The surface this nanobody covers is a set of beta strands and the loops beside them, taking in the very start of the target's chain. The target is a DUF1830 domain-containing protein from Cyanobacteriota. Every structure and every change in binding here is computed, not measured in a laboratory.

The target's sequence: MTTESLKILQTFGWDSVSYKVLVQAKSGNRYLLWYYYPLAIEVGQEVLISFSYNTWVQINNPRNGKSSKIHQVSKIS

The starting nanobody: QVQLQESGGGLVQPGGSLRLSCAASGFTDNSLLSSWVRQAPGEGREWVSTIVESNGKTYYADSVEGRFTIARDNVKNTLYLLMDSLKSDDTAVYYCARVVVSGSSSGFNYWGQGTQVTVSS

A model of the two together, with the target as the first chain:
Amino acid sequence: MTTESLKILQTFGWDSVSYKVLVQAKSGNRYLLWYYYPLAIEVGQEVLISFSYNTWVQINNPRNGKSSKIHQVSKIS
Amino acid sequence: QVQLQESGGGLVQPGGSLRLSCAASGFTDNSLLSSWVRQAPGEGREWVSTIVESNGKTYYADSVEGRFTIARDNVKNTLYLLMDSLKSDDTAVYYCARVVVSGSSSGFNYWGQGTQVTVSS
């Protein structure tokens, strides 16, 4: 299990089944993440992503302790 | 079983200092976030500070930044909150709490029972 910090580039709020956010890794790569529980995140803040092997498991907001299982990830760039 | 136990609370005058401790036991995996949360009488819980277990990065609520310091001792598995320049508004029960990887719930997975901090002349 590893943890990496990603920066929030854009929030999209709730769609029909999950919340959606655009994040950027330190590598510069951009990802769309879908997750289940509200995190009270804002553009420019960091979130922490927990990985098991190559699987994106959990997104965490260190500024309030809120977390969520990740539903889906899609690499943009 | 997983347990978190706070200590170090007490009565202090404005401008004073306290160090809170939170001993942890029974954990079988690594925690992700360790935090302090406080609750004043008649109010909801207020997040105070977080330390990220993997890299030691710290976060503070605006109301305590510059006055409080979160730290941990990995050998003793103990979380600390060093509180300086205390004000009457800091009077509350202080809880330590942890986020772990669970996949089924949001927010803090484990809580201590709290330690009372009272700031009055």

Residues are numbered sequentially along each chain, without an antibody scheme. Each variant is built on the best design so far, the incumbent, and compared with it.

We begin with the binder edits Leu33→Tyr in CDR1 and Thr50→Asn in CDR2, which give a far poorer predicted binder. Both original residues rest against target Pro62, and Thr50 also hydrogen-bonds to its backbone. The variant cannot be placed reliably, so we can only infer that added polarity or altered shape suits the proline ring badly. The starting design stays.

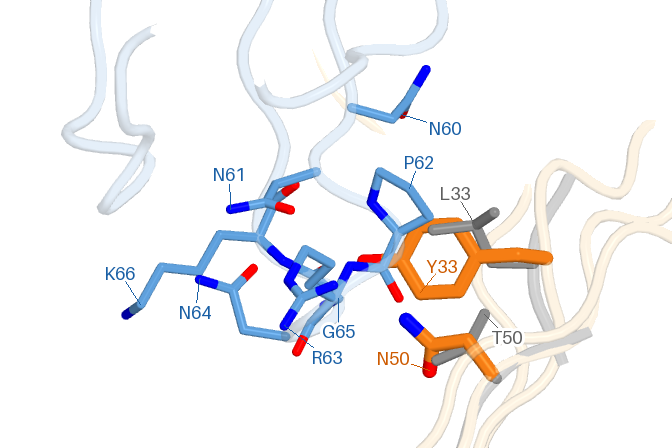
Leu33→Tyr and Thr50→Asn are laid onto the incumbent's pose near target Pro62, with old side chains gray, new ones orange and target residues blue. Throughout, dashed lines are the polar contacts of just the one model drawn; the description keeps to bonds found in a majority of the models.

Leu32→Ser in CDR1, with Gly107→Tyr in CDR3, is predicted to bind much worse. Leu32 lies against target Asn60, and the Gly107 backbone hydrogen-bonds to target Ser67. Serine offers less packing surface, and tyrosine may crowd a close backbone approach, but there is no dependable pose to check either idea.

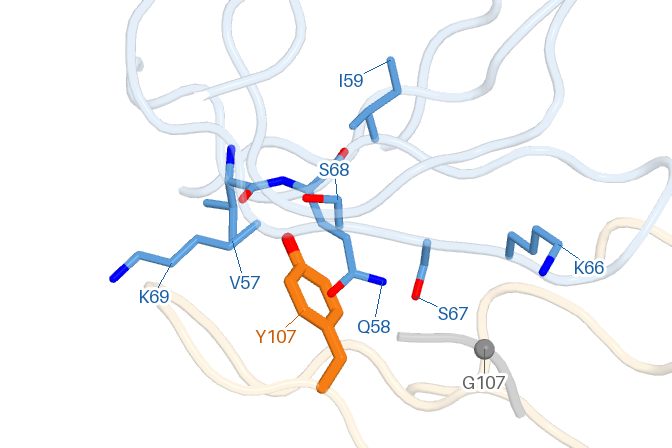
Gly107→Tyr is overlaid on the incumbent's pose near target Gln58 and Ser67.

Next, Leu33→Val with Gly107→Pro is computed to be strongly unfavorable. The pose is uncertain, but the shorter valine may fall short of target Pro62. Proline restricts the backbone and has no amide hydrogen, which could disturb the bond to target Ser67.

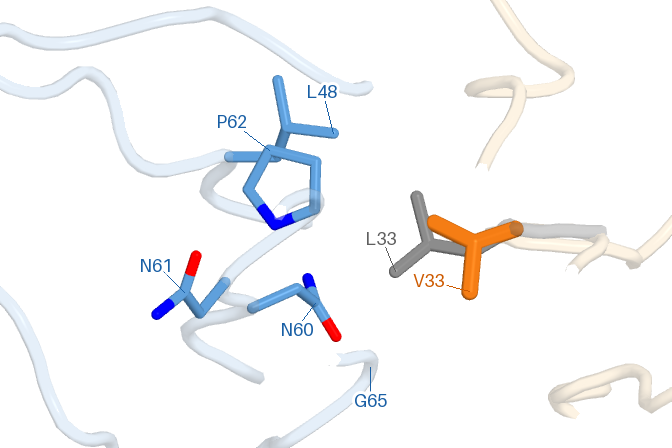
Leu33→Val is laid onto the incumbent's pose beside target Leu48 and Pro62.

Val52→Phe in CDR2 and Val100→Arg in CDR3 make a much poorer predicted binder. In the incumbent, Val52 meets target Leu48 in a hydrophobic contact, and Val100 bonds to target Gln58 through its backbone. Either larger side chain might be hard to accommodate, though no trustworthy complex shows which.

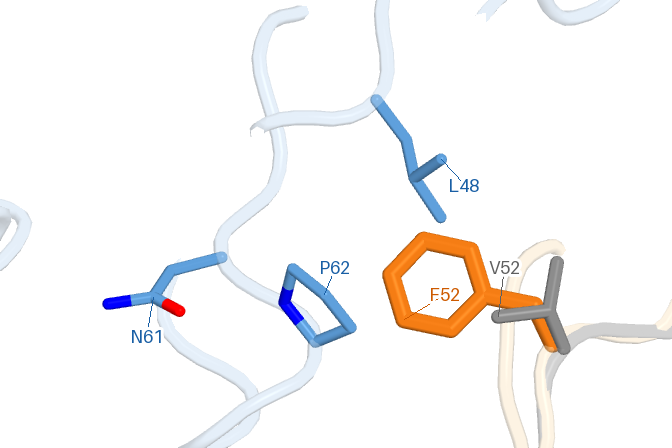
Val52→Phe is superimposed on the incumbent's pose near target Leu48 and Pro62.

With Tyr59→His in CDR2, plus Gly103→Asn and Ser104→Phe in CDR3, the nanobody is predicted to bind worse. Tyr59 hydrogen-bonds to target Glu46 and leans on target Pro62 and Arg63, whereas Gly103 only grazes the target and Ser104 has no stable partner. The shorter histidine is therefore a plausible cause, but the edits are not separated and the new pose is unresolved.

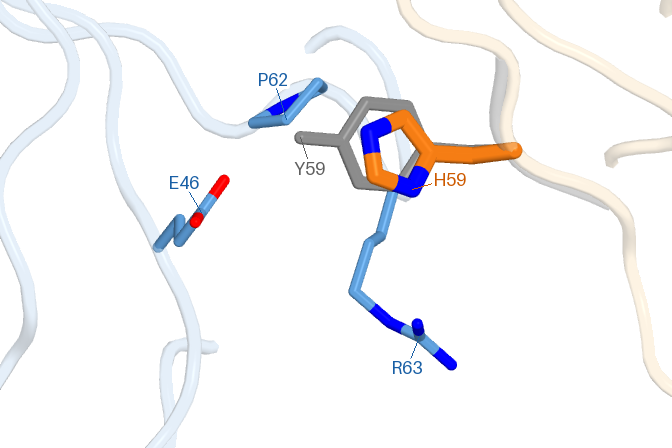
Tyr59→His is laid onto the incumbent's pose by target Glu46, Pro62 and Arg63.

Now take Thr50→Leu with Ser104→Leu, a pair computed to be highly unfavorable. Leucine lacks the hydroxyl that Thr50 offers to the backbone of target Pro62, while Ser104 has little contact to lose. That suggests position 50, although the variant finds no convincing placement. The starting design is still the incumbent.

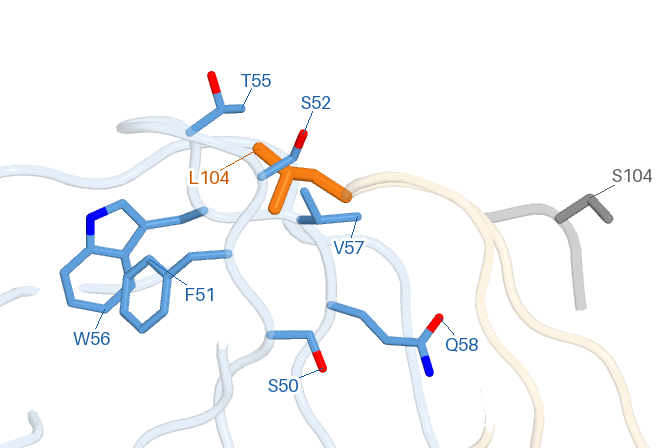
Ser104→Leu is overlaid on the incumbent's pose near target Val57 and Gln58.

Leu32→Ile with Ser102→Gln in CDR3 gives a better predicted binder. Isoleucine keeps the contact with target Asn60, and glutamine keeps the backbone hydrogen bond to target Gln58. The visible gain lies elsewhere, as the backbone of binder Ser105 now bonds to target Ser67, perhaps because CDR3 settles differently. Both edits are carried forward.

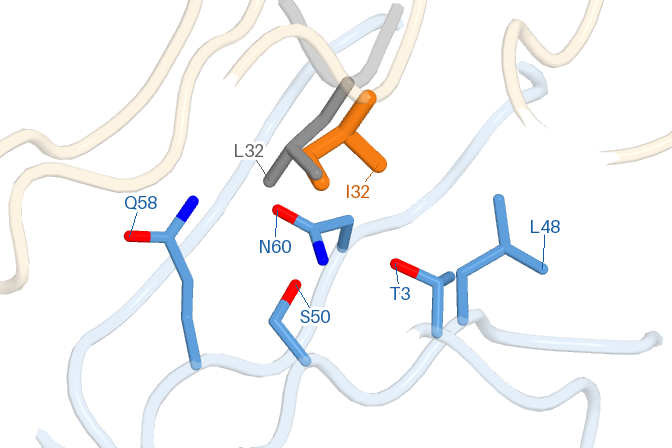
Leu32→Ile is shown with target Leu48, Gln58 and Asn60.

In CDR3, Val101→Gln and Phe108→Asn yield a variant predicted to bind far worse. Val101 touches target Met1, and the Phe108 ring covers target Asn64 and Gly65. Polar amides probably replace that nonpolar packing poorly, though the variant's own contacts cannot be read with confidence.

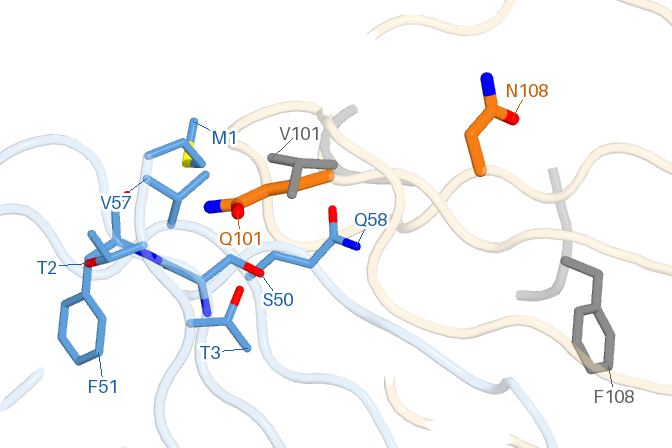
The variant with Val101→Gln and Phe108→Asn is laid onto the incumbent's pose near target Met1 and Gln58.

Val101→Ser with Gly103→Trp is computed to be unfavorable. The small serine only brushes target Met1 and Gln58. Tryptophan lies against target Gln58, Ser68 and Lys69, but glycine's backbone bond to Gln58 is gone. Bonding to target Ser67 passes from binder Ser105 to Ser104, and Ser105 meets target Tyr37. The new contacts apparently do not repay the losses, and the incumbent stays.

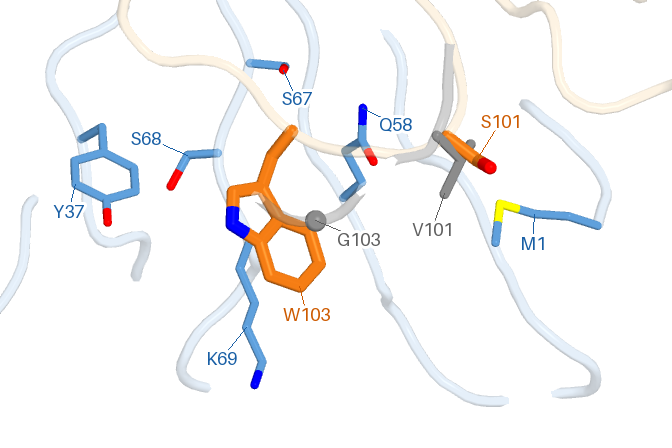
Gly103→Trp and Val101→Ser appear near target Met1, Gln58 and Lys69, with the old binder laid onto the new pose.

The combination of Leu33→Phe, Ser54→Asp in CDR2 and Gly103→Tyr is predicted to bind better. Where leucine packs only against target Pro62, the broad phenylalanine ring also reaches target Leu48, Asn60 and Gly65. Asp54 turns a glancing contact with target Thr3 into a hydrogen bond to its backbone. Tyr103 keeps the bond to target Gln58, rests on target Val57 and Lys69, and pairs backbones with target Ser68 and Lys69.

Other binder residues join in: Val52 and Asn55 engage target Thr3, and framework Trp47 bonds to the backbone of target Pro62. We cannot credit any one edit, and all three enter the incumbent.

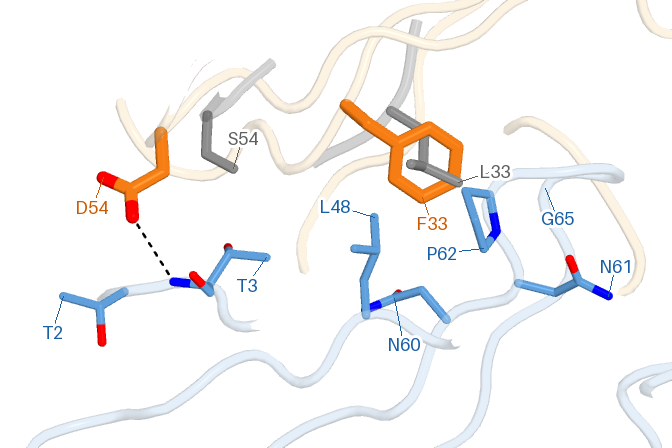
Leu33→Phe and Ser54→Asp are shown with target Thr3, Leu48, Asn60 and Pro62.

Ile32→Phe, Tyr103→Arg and Ser106→Arg together make a far poorer predicted binder. Phe32 loses touch with target Asn60, and Arg103 retains only the backbone bond to target Gln58. In CDR3, Arg106 adds a hydrogen bond to target Tyr37 but gives up serine's backbone bond to target Lys66. Binder Tyr59, Val101 and Gln102 also lose contacts, suggesting that the new side chains unsettle the wider interface.

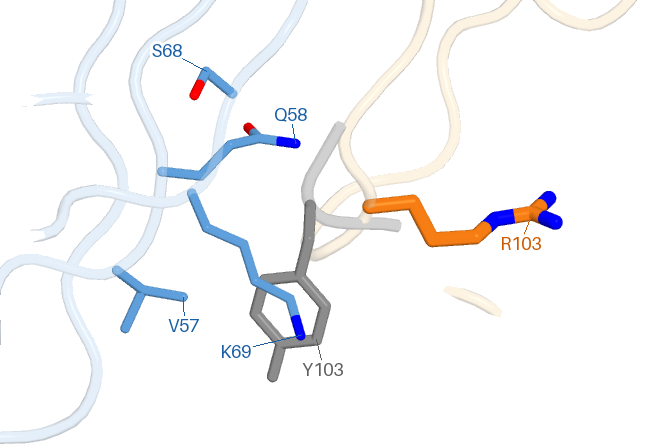
Tyr103→Arg is shown among target Val57, Gln58, Ser68 and Lys69.

Val101→Leu with Tyr103→Gly is computed to be favorable. The longer leucine keeps target Met1 and also reaches target Gln58. Glycine surrenders tyrosine's packing and backbone pairing, but bonds through its backbone to target Gln58 and Ser67. So a ring at 103 appears dispensable, at least alongside Leu101. This variant becomes the incumbent.

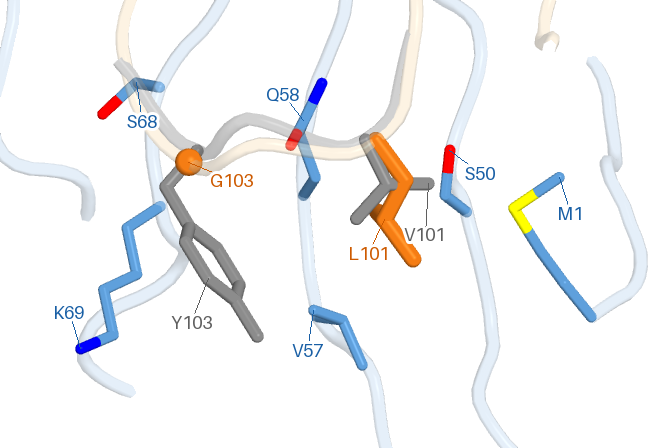
Tyr103→Gly and Val101→Leu are shown with target Met1, Gln58 and Lys69.

With Lys57→Arg in CDR2 and Val100→Tyr, the design is predicted to bind much worse. Lys57 forms a salt bridge with target Glu46, despite the like charge of target Lys26 nearby. Arginine pairs with target Glu4 instead. Tyr100 keeps the backbone bond to target Gln58, but binder Ile32 leaves target Asn60 and binder Ser105 loses its backbone pairing with target Ser67. Keeping a charge need not keep its partner.

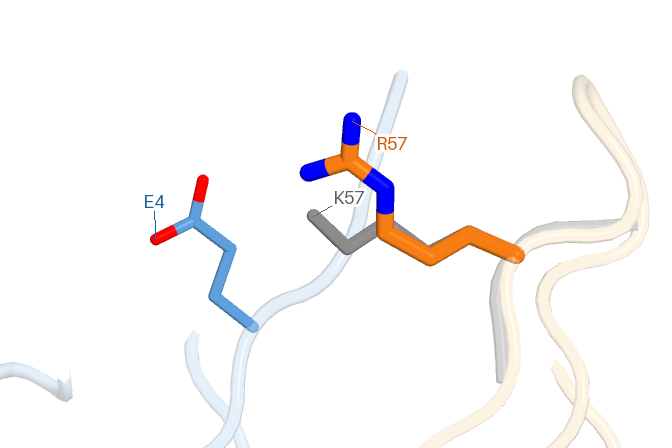
Lys57→Arg appears with target Glu4, with the old binder laid onto the new pose.

Within CDR2, Asn55→Tyr and Lys57→His give a poorer predicted binder. Tyr55 trades a hydrogen bond to the backbone of target Thr3 for packing on that residue. Histidine, shorter than lysine and mostly neutral, scarcely reaches target Glu46. Either lost polar interaction could account for the result.

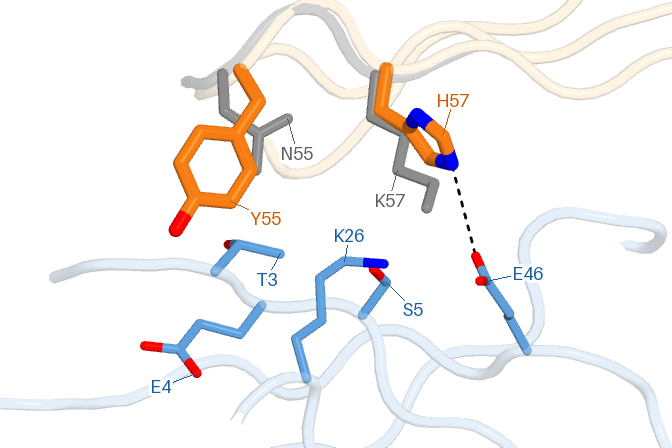
Lys57→His and Asn55→Tyr are shown near target Thr3, Lys26 and Glu46.

Val52→Tyr, Asp54→Gln and Ser105→Thr are jointly computed to be very unfavorable. In the incumbent, Val52 sits against target Thr3 and Leu48, Asp54 bonds to Thr3, and Ser105 pairs with target Ser67. Each replacement is larger, so crowding is possible, but no reliable pose confirms it.

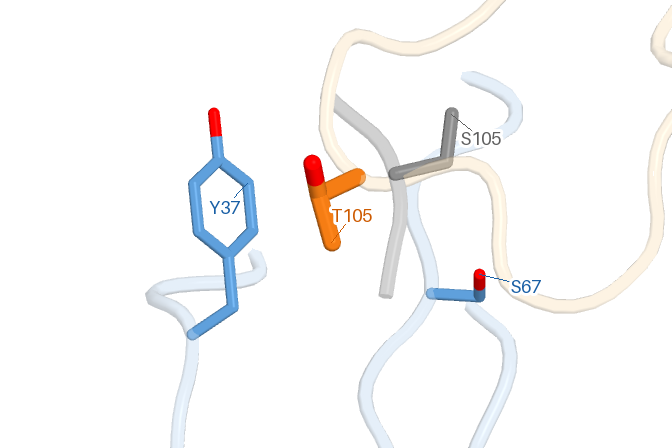
Ser105→Thr is shown beside target Tyr37 and Ser67.

A variant carrying Phe33→Ser and Thr50→Met is predicted to bind far worse. It removes both the ring that spans target Leu48 and Pro62 and the hydroxyl that bonds to that proline's backbone. Its placement is uncertain, though both losses plausibly matter. Neither edit is kept.

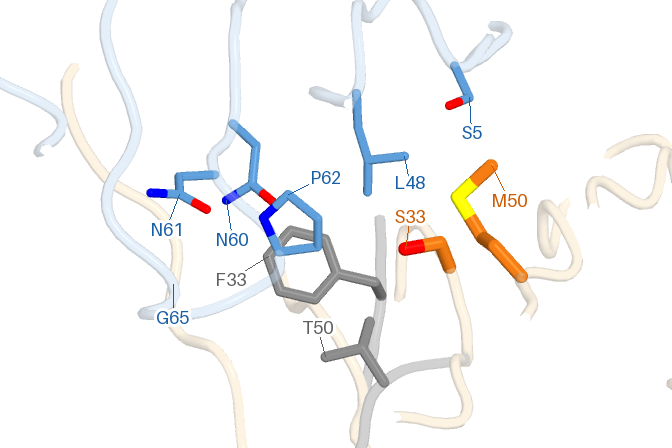
Phe33→Ser and Thr50→Met are shown with target Leu48, Asn60 and Pro62.

The best design overall therefore carries Leu32→Ile, Leu33→Phe, Ser54→Asp, Val101→Leu and Ser102→Gln, with glycine back at 103. It is a far better predicted binder than the start.

Its sequence: QVQLQESGGGLVQPGGSLRLSCAASGFTDNSIFSSWVRQAPGEGREWVSTIVEDNGKTYYADSVEGRFTIARDNVKNTLYLLMDSLKSDDTAVYYCARVVLQGSSSGFNYWGQGTQVTVSS

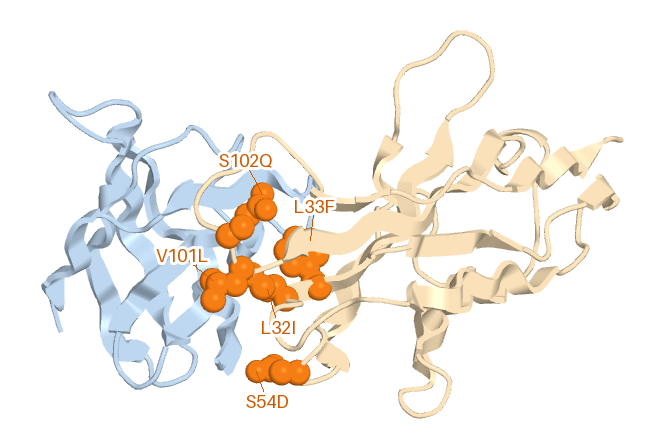
The whole final complex shows the target in pale blue and the binder in pale orange, with side chains that differ from the start as orange spheres.

So what does this target want from a binder? The edits come in groups, so preferences at single positions remain inferences. Around target Leu48, Asn60 and Pro62, the predictions favor closely fitted nonpolar side chains: isoleucine at binder position 32, phenylalanine at 33 and a compact valine at 52. Beside these they favor specific polar partners, with binder Thr50 and Trp47 bonding to the backbone of target Pro62, Asp54 and Asn55 to that of target Thr3, and Lys57 and Tyr59 meeting target Glu46.

In CDR3, they favor leucine at 101 against target Met1, phenylalanine at 108 over target Asn64 and Gly65, and small residues from 103 to 107, leaving the loop's backbone free to bond with target Gln58, Lys66 and Ser67. The changes to avoid, by these predictions, are making the nonpolar anchors polar, replacing binder Thr50 or Lys57, and putting large rings at binder positions 32 or 52.